Side-chain swaps in a minibinder against an acyl-ACP thioesterase

The target is an acyl-ACP thioesterase from Gammaproteobacteria, or possibly one domain of it.

Target sequence: MNNYHFPIQVVAADIDEMGHVNNARYVNWMQDAATAHWVNITSAQQRSNYLWVVRRHQIDYLRPALMGDALVCQTWVDNCRGALCTRHYRITRGEELLLRAYSQWCMIGNINKQARPMRIPKDIVALFAKAP

Starting binder sequence: QKSERRRELIALLKQYIDEIKAAGNPDAQKMLSFAENVLEYAKEIDDDDDDDEYEYFEFLLDNFKDGPDSKFFFFIQQ

Predicted structure:
Amino acid sequence: MNNYHFPIQVVAADIDEMGHVNNARYVNWMQDAATAHWVNITSAQQRSNYLWVVRRHQIDYLRPALMGDALVCQTWVDNCRGALCTRHYRITRGEELLLRAYSQWCMIGNINKQARPMRIPKDIVALFAKAP
Amino acid sequence: QKSERRRELIALLKQYIDEIKAAGNPDAQKMLSFAENVLEYAKEIDDDDDDDEYEYFEFLLDNFKDGPDSKFFFFIQQ
Repeated sequence: MNNYHFPIQVVAADIDEMGHVNNARYVNWMQDAATAHWVNITSAQQRSNYLWVVRRHQIDYLRPALMGDALVCQTWVDNCRGALCTRHYRITRGEELLLRAYSQWCMIGNINKQARPMRIPKDIVALFAKAP
Repeated sequence: QKSERRRELIALLKQYIDEIKAAGNPDAQKMLSFAENVLEYAKEIDDDDDDDEYEYFEFLLDNFKDGPDSKFFFFIQQ
């Protein structure tokens, strides 16, 4: 699997009035990691041809992140069937697992700037499967 | 039965397309080309395709449920 590691630094802006990272902030980190991974493994042409719409997130909040934490979001994609795939996330502080999640993504073709349903191309599936 | 459900969803999509065509307003026209592309895709789904293809079709179809009043947005993520 192509496993992508995205560094995260928790800053004051991430902390709510209760002294904890805002729960919505984790979703932003998940989306940042997903975008960084997609950009890392694709060309500009592929990104213009293939668009993604998220359908569902499922998130387990296991341990809170704290001010000043240095975290890593590990993310990868599997279960590409037709136009759908599953993206997985693990956010860690050192060896501690803080969050485990997955999301379902739908591809929309955009070849020649024409939006149309399409199956995920085999070359894209191969990019998600290829070890770094 | 997936084939029966698929035929029902195709019939519903054709109904939405007819409603959009009848309205004729510019926003409805923008939706029409994508709706017709979705219909073409639906014709390619095998009766024995797994639940994921069916789920995708339902997701796409839902964008047209309000006919010419549909607020069609792609939330395109990079």

Every structure and change in binding described here was predicted, not measured.

The first step tried Y56M/F59A in the binder's third helix. The variant was a drop, predicted to bind the target worse. Y56 had nestled among target A83, L84, C106 and P117 and hydrogen-bonded to the backbone of M107 and M118, while F59 had covered target V53, R55 and C106. The variant had no reliable pose. Removing both rings probably left this largely nonpolar surface poorly filled.

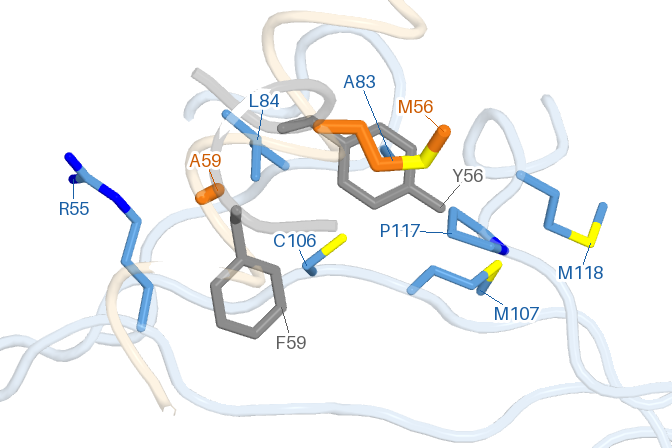
Y56M/F59A near target A83, L84, C106 and P117, with old side chains in gray, new ones in orange and target residues in blue. In every panel, a dashed line is a polar contact in that particular model; the text goes by what most predictions agree on, which may be fewer bonds.

The effect of E53S/Q78I on predicted binding was negative, so the starting design stayed. Binder E53, in the third helix, had formed a salt bridge with target R119, whereas the terminal Q78 had only grazed target T35 and W38. No dependable pose emerged, but serine's lack of charge is a plausible cause.

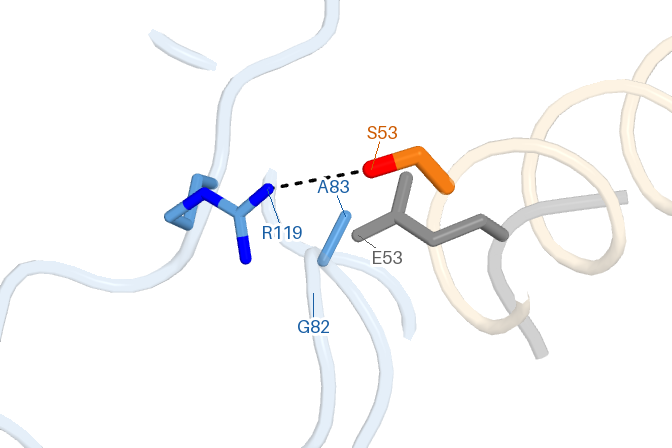
E53S beside target G82, A83 and R119.

Basically, Y56I/F74K pushed predicted binding downward, and the pair was discarded. Isoleucine lacks the reach and hydroxyl that let binder Y56 bond to the target backbone. F74, in the fourth helix, had rested against target I108. With the pose uncertain, this step alone could not separate the two swaps.

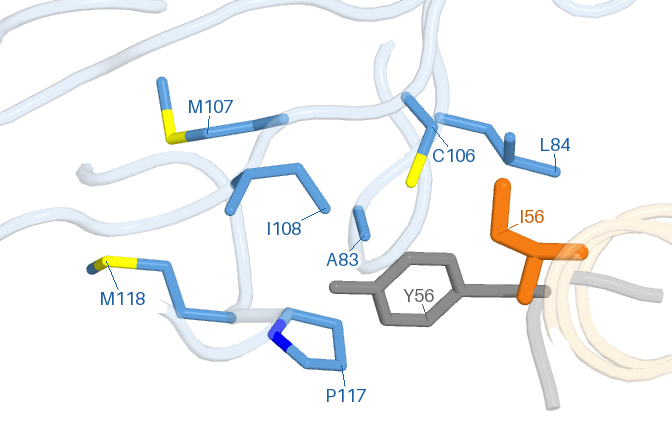
Y56I among target A83, L84, C106, M107, P117 and M118.

With F74K alone, the binder's predicted hold on the target was much stronger, and this became the best design so far. Lysine made no lasting target contact. However, binder Y56 now reached target I108 and binder F72 met V53, while binder F34 left P117 and D50 lost its salt bridge to R81. The gain may have come from the binder settling differently. It also pointed to Y56I as the harmful swap in the previous step.

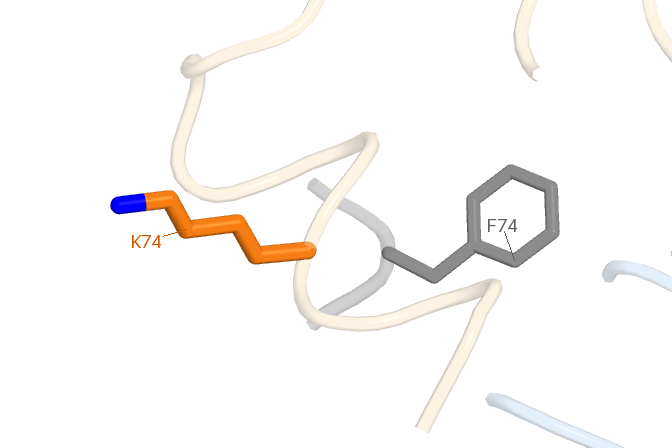
F74K, with the old binder laid onto the new pose and no target residue close enough to draw.

As a result of E53L/F59Y, much predicted affinity was lost, and the F74K design remained in place. Leucine could not replace binder E53's salt bridge to target R119, and tyrosine added a hydroxyl to the ring that had lain over target V53 and C106. Either could have hurt, and the variant could not be placed with confidence.

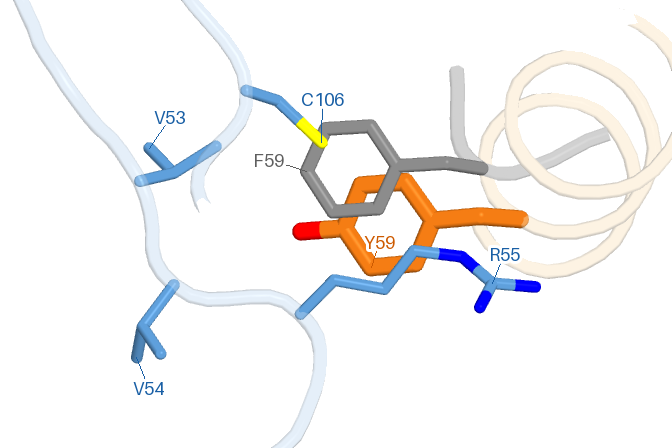
F59Y next to target V53, V54, R55 and C106.

The Y56R variant was a drop, predicted to bind far worse. This lone swap replaced the binder tyrosine held among target A83, L84, C106, I108 and P117, and left no trustworthy pose. Arginine can donate hydrogen bonds, but its charge probably suits neither that nonpolar pocket nor the target arginines nearby.

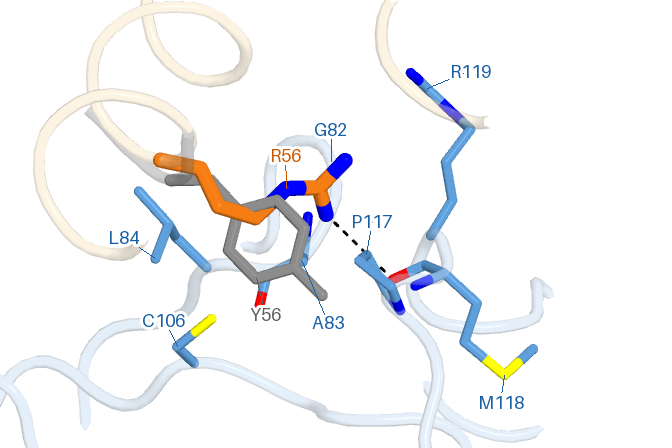
Y56R among target A83, L84, C106, P117, M118 and R119.

The effect of D52L/F72M on computed binding was strongly negative, and neither swap was kept. In the binder's third helix, L52 touched target R81 and L84 but gave up the aspartate's salt bridge to R81, which binder D50 picked up. In the fourth helix, M72 lay against target I108, whereas F72 had met V53. These exchanges do not clearly explain so large a loss.

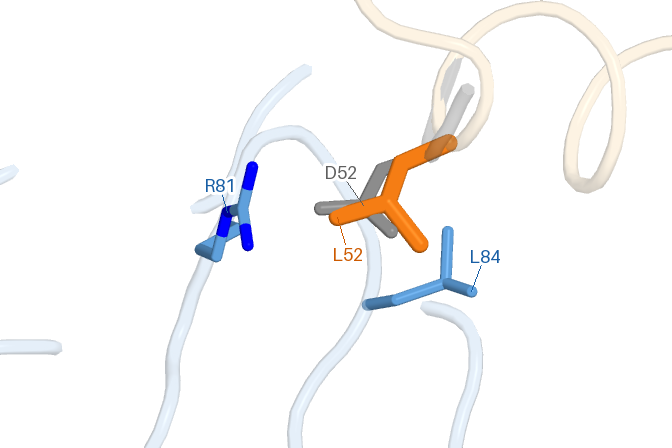
D52L beside target R81 and L84.

Basically, Y41F/E53D pushed predicted binding upward, and both swaps joined F74K in the best design so far. In the binder's second helix, F41 kept the tyrosine's contact with target P117 and added R119. The shorter D53 preserved the salt bridge to R119, though binder Y56 lost touch with I108. The arginine thus had both a ring to lean on and an acid to pair with.

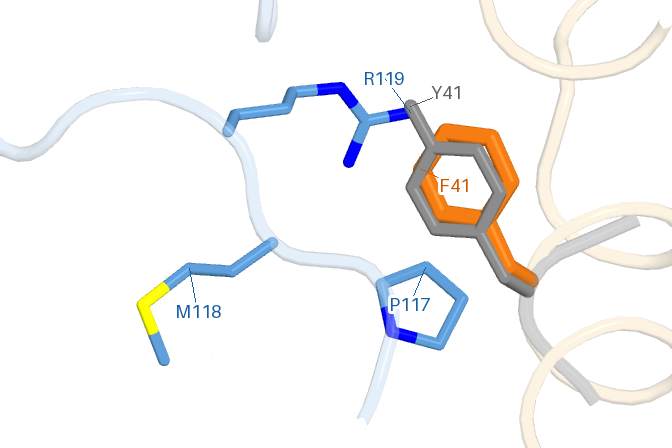
Y41F beside target P117, M118 and R119.

In the D52E/F59E variant, the binder's predicted hold was much weaker, so it was set aside. No credible pose was found. D52E kept the negative charge that had paired with target R81, making F59E the likelier cause. Although target R55 offered a possible partner, glutamate would be a poor cover for V53 and C106.

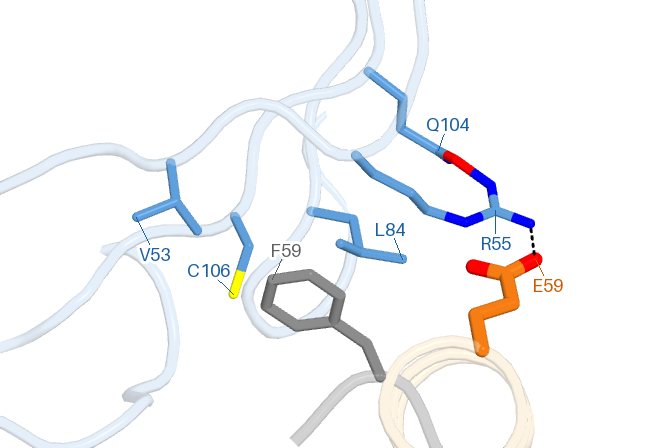
F59E near target V53, R55, L84, Q104 and C106.

As a result of V38I/Y56V, predicted affinity fell sharply, and the pair was rejected. Binder I38, in the second helix, met target P117 just as valine had. V56 still touched target A83, L84 and C106, but lost P117 and the hydrogen bonds to the backbone of M107 and M118. Binder F41 also lost R119. A small nonpolar residue apparently did only part of the tyrosine's job.

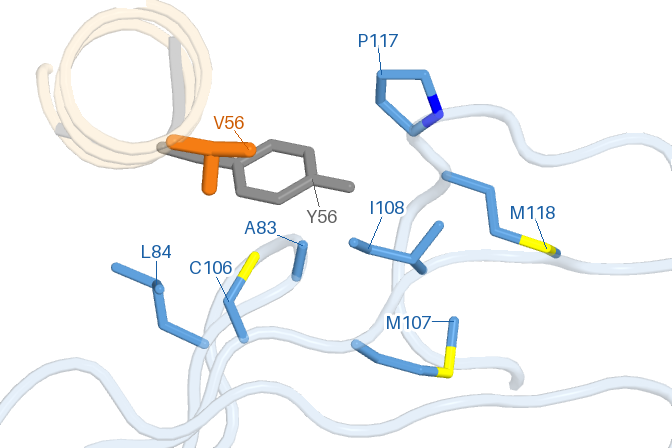
Y56V among target A83, L84, C106, M107, P117 and M118.

The D53E variant brought no real gain or loss in predicted binding, so D53 stayed. Restoring the binder's original glutamate kept the salt bridge to target R119, although binder E55 slipped off L84. Charge seemed to matter more than length here, which suggests that Y41F supplied most of the earlier gain from Y41F/E53D.

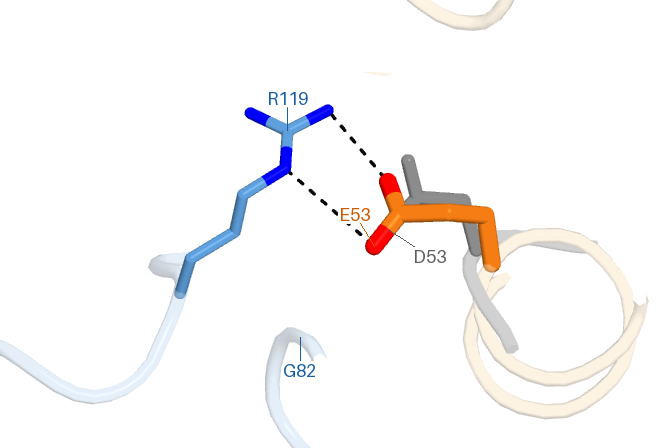
D53E beside target G82 and R119.

The effect of F41M on modelled binding was negative, and phenylalanine was retained. Methionine touched target M118 as well as P117 and R119, and binder F34, N37 and Y56 gained contacts. However, binder N37 lost its hydrogen bond to the A115 backbone, E55 left L84 and L60 left P117. A flat, rigid ring may support this region better than a flexible chain.

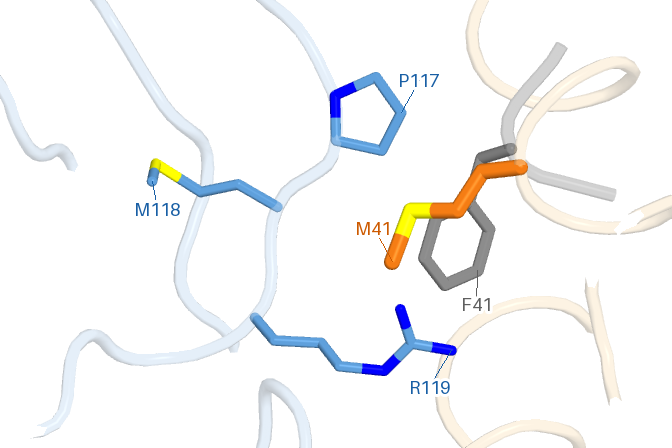
F41M beside target P117, M118 and R119.

Basically, F72V pushed predicted binding downward, so F72 stayed. Valine touched the same target residues, V53 and I108, and binder K71 also came against V53. The contacts alone do not explain the loss, though a smaller side chain may cover these strand residues less fully.

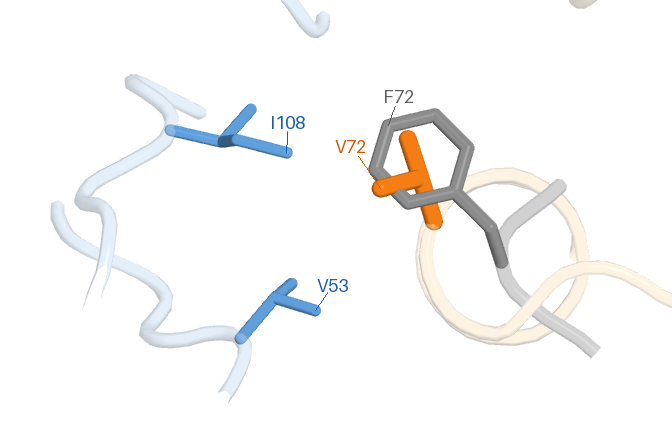
F72V near target V53 and I108.

In the A23I/D52A variant, the binder's predicted hold was stronger, and both swaps were carried forward. Position 23, in the binder's first helix, had no persistent target contact before or after. A52 still touched target R81 without the salt bridge, so that bond appeared dispensable, and its loss alone was unlikely to explain the D52L/F72M result. Alanine favors helices and trimmed a very acidic stretch of the binder, but neither swap was tested alone.

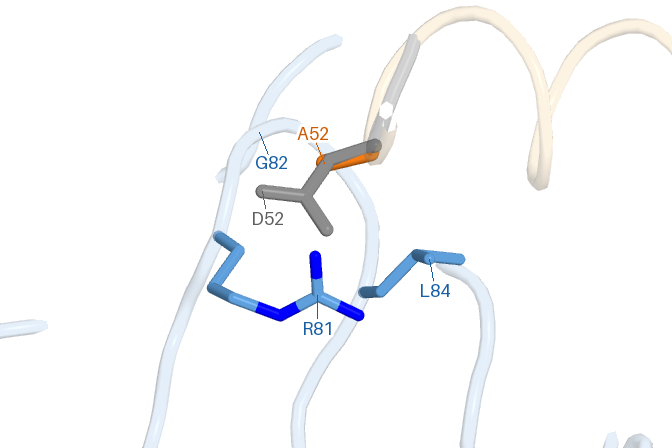
D52A beside target R81, G82 and L84.

As a result of S3A/N37A/Q77L, predicted affinity was gained, giving a new best design so far. Binder position 3 stayed clear of the target. In the second helix, A37 gave up asparagine's hydrogen bond to the target A115 backbone and only brushed R116 and P117. In the fourth, L77 lightly touched A115, where Q77 had by then no stable contact. These contacts hardly account for the gain, though all three new residues are good helix formers.

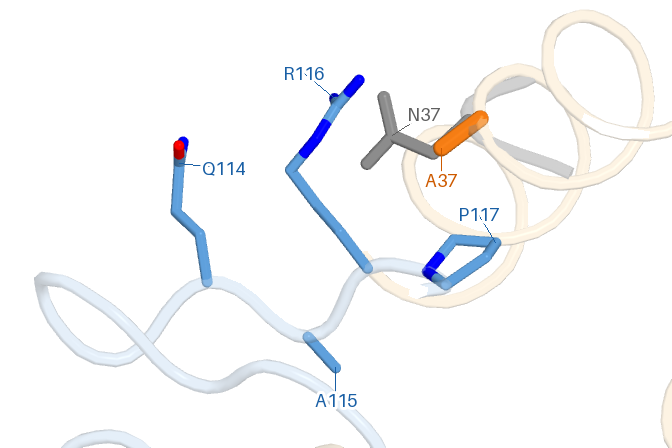
N37A near target Q114, A115, R116 and P117.

The N63Q/I76L variant was predicted to bind about equally well and was not adopted. Binder position 63, in the third helix, made no regular target contact either way. L76 kept target A115 and traded L51 for I108, which binder L60 and F72 also reached as F34 left it. One set of nonpolar contacts seems to have stood in for another.

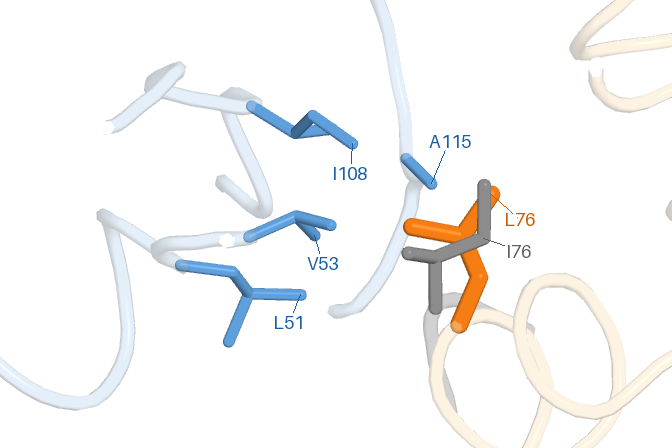
I76L near target L51, V53, I108 and A115.

The effect of D50F/F75I on predicted binding was negative, so both were dropped. Binder D50, in a loop, had only skimmed target R81, and phenylalanine found no lasting partner there. In the fourth helix, F75 had covered target L51 and V53, while isoleucine just reached L51. Binder Y56 regained I108, but L60 lost P117. Thinner coverage of the target strand is a reasonable explanation, though D50F may have contributed.

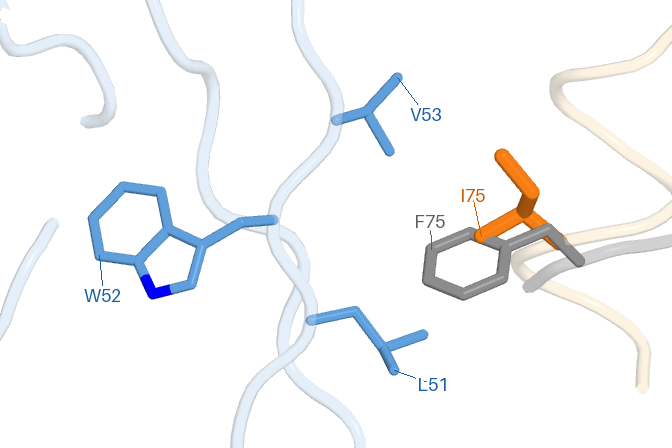
F75I near target L51, W52 and V53.

Basically, A37I/V38Y pushed predicted binding far downward, and the pair was not kept. Binder A37 had sat at the edge of target R116 and P117, with V38 directly against P117. The variant had no convincing pose. Enlarging both neighbors may have crowded this target loop.

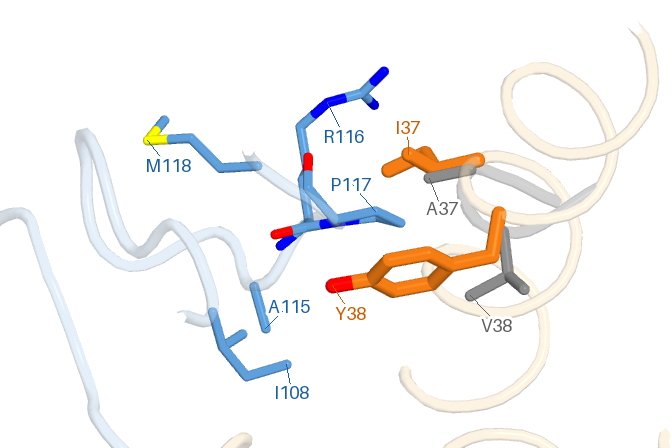
A37I/V38Y laid onto the earlier design's pose, near target I108, A115, R116, P117 and M118.

The best design overall carried S3A/A23I/N37A/Y41F/D52A/E53D/F74K/Q77L. It was predicted to bind far better than the starting design, with a confidently modelled interface.

Final binder sequence: QKAERRRELIALLKQYIDEIKAIGNPDAQKMLSFAEAVLEFAKEIDDDDDDADYEYFEFLLDNFKDGPDSKFFKFILQ

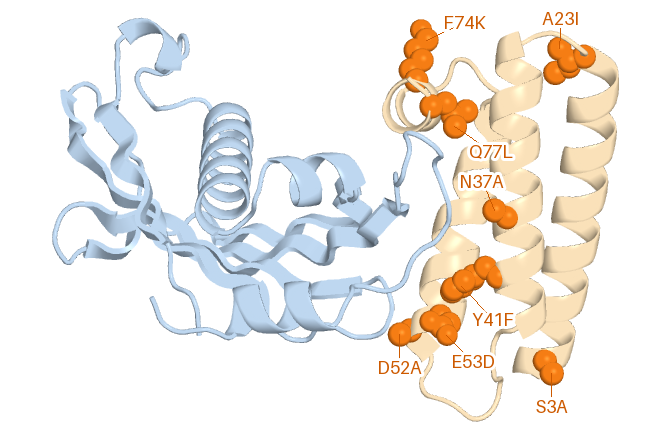
The whole final complex, with the target in pale blue, the binder in pale orange and side chains that differ from the start as orange spheres.

For this target, the predictions favor a tyrosine at binder position 56, filling the pocket of A83, L84, C106 and P117 while hydrogen-bonding to the backbone of M107 and M118. They also favor phenylalanines at binder positions 59, 72 and 75 over the target strand bearing L51, V53 and R55, with isoleucine or leucine at 76. Every variant that replaced Y56 or one of those rings fared worse, although most carried a second swap.

Around target P117, the favored arrangement is nonpolar, with binder F34, V38, F41 and L60, and a small residue at 37. Target R119 appears to want F41 alongside an acid, either aspartate or glutamate, at binder position 53. Binder E55 pairs with target R55 and R81, though it was never varied, and alanine suffices at 52.

The predictions argue against charges at binder positions 56 and 59, loss of the acid at 53, and added bulk at 37 and 38 together. Nor do they reward every nonpolar contact: at position 74, they strongly preferred a lysine with no lasting target contact to a phenylalanine that touched I108.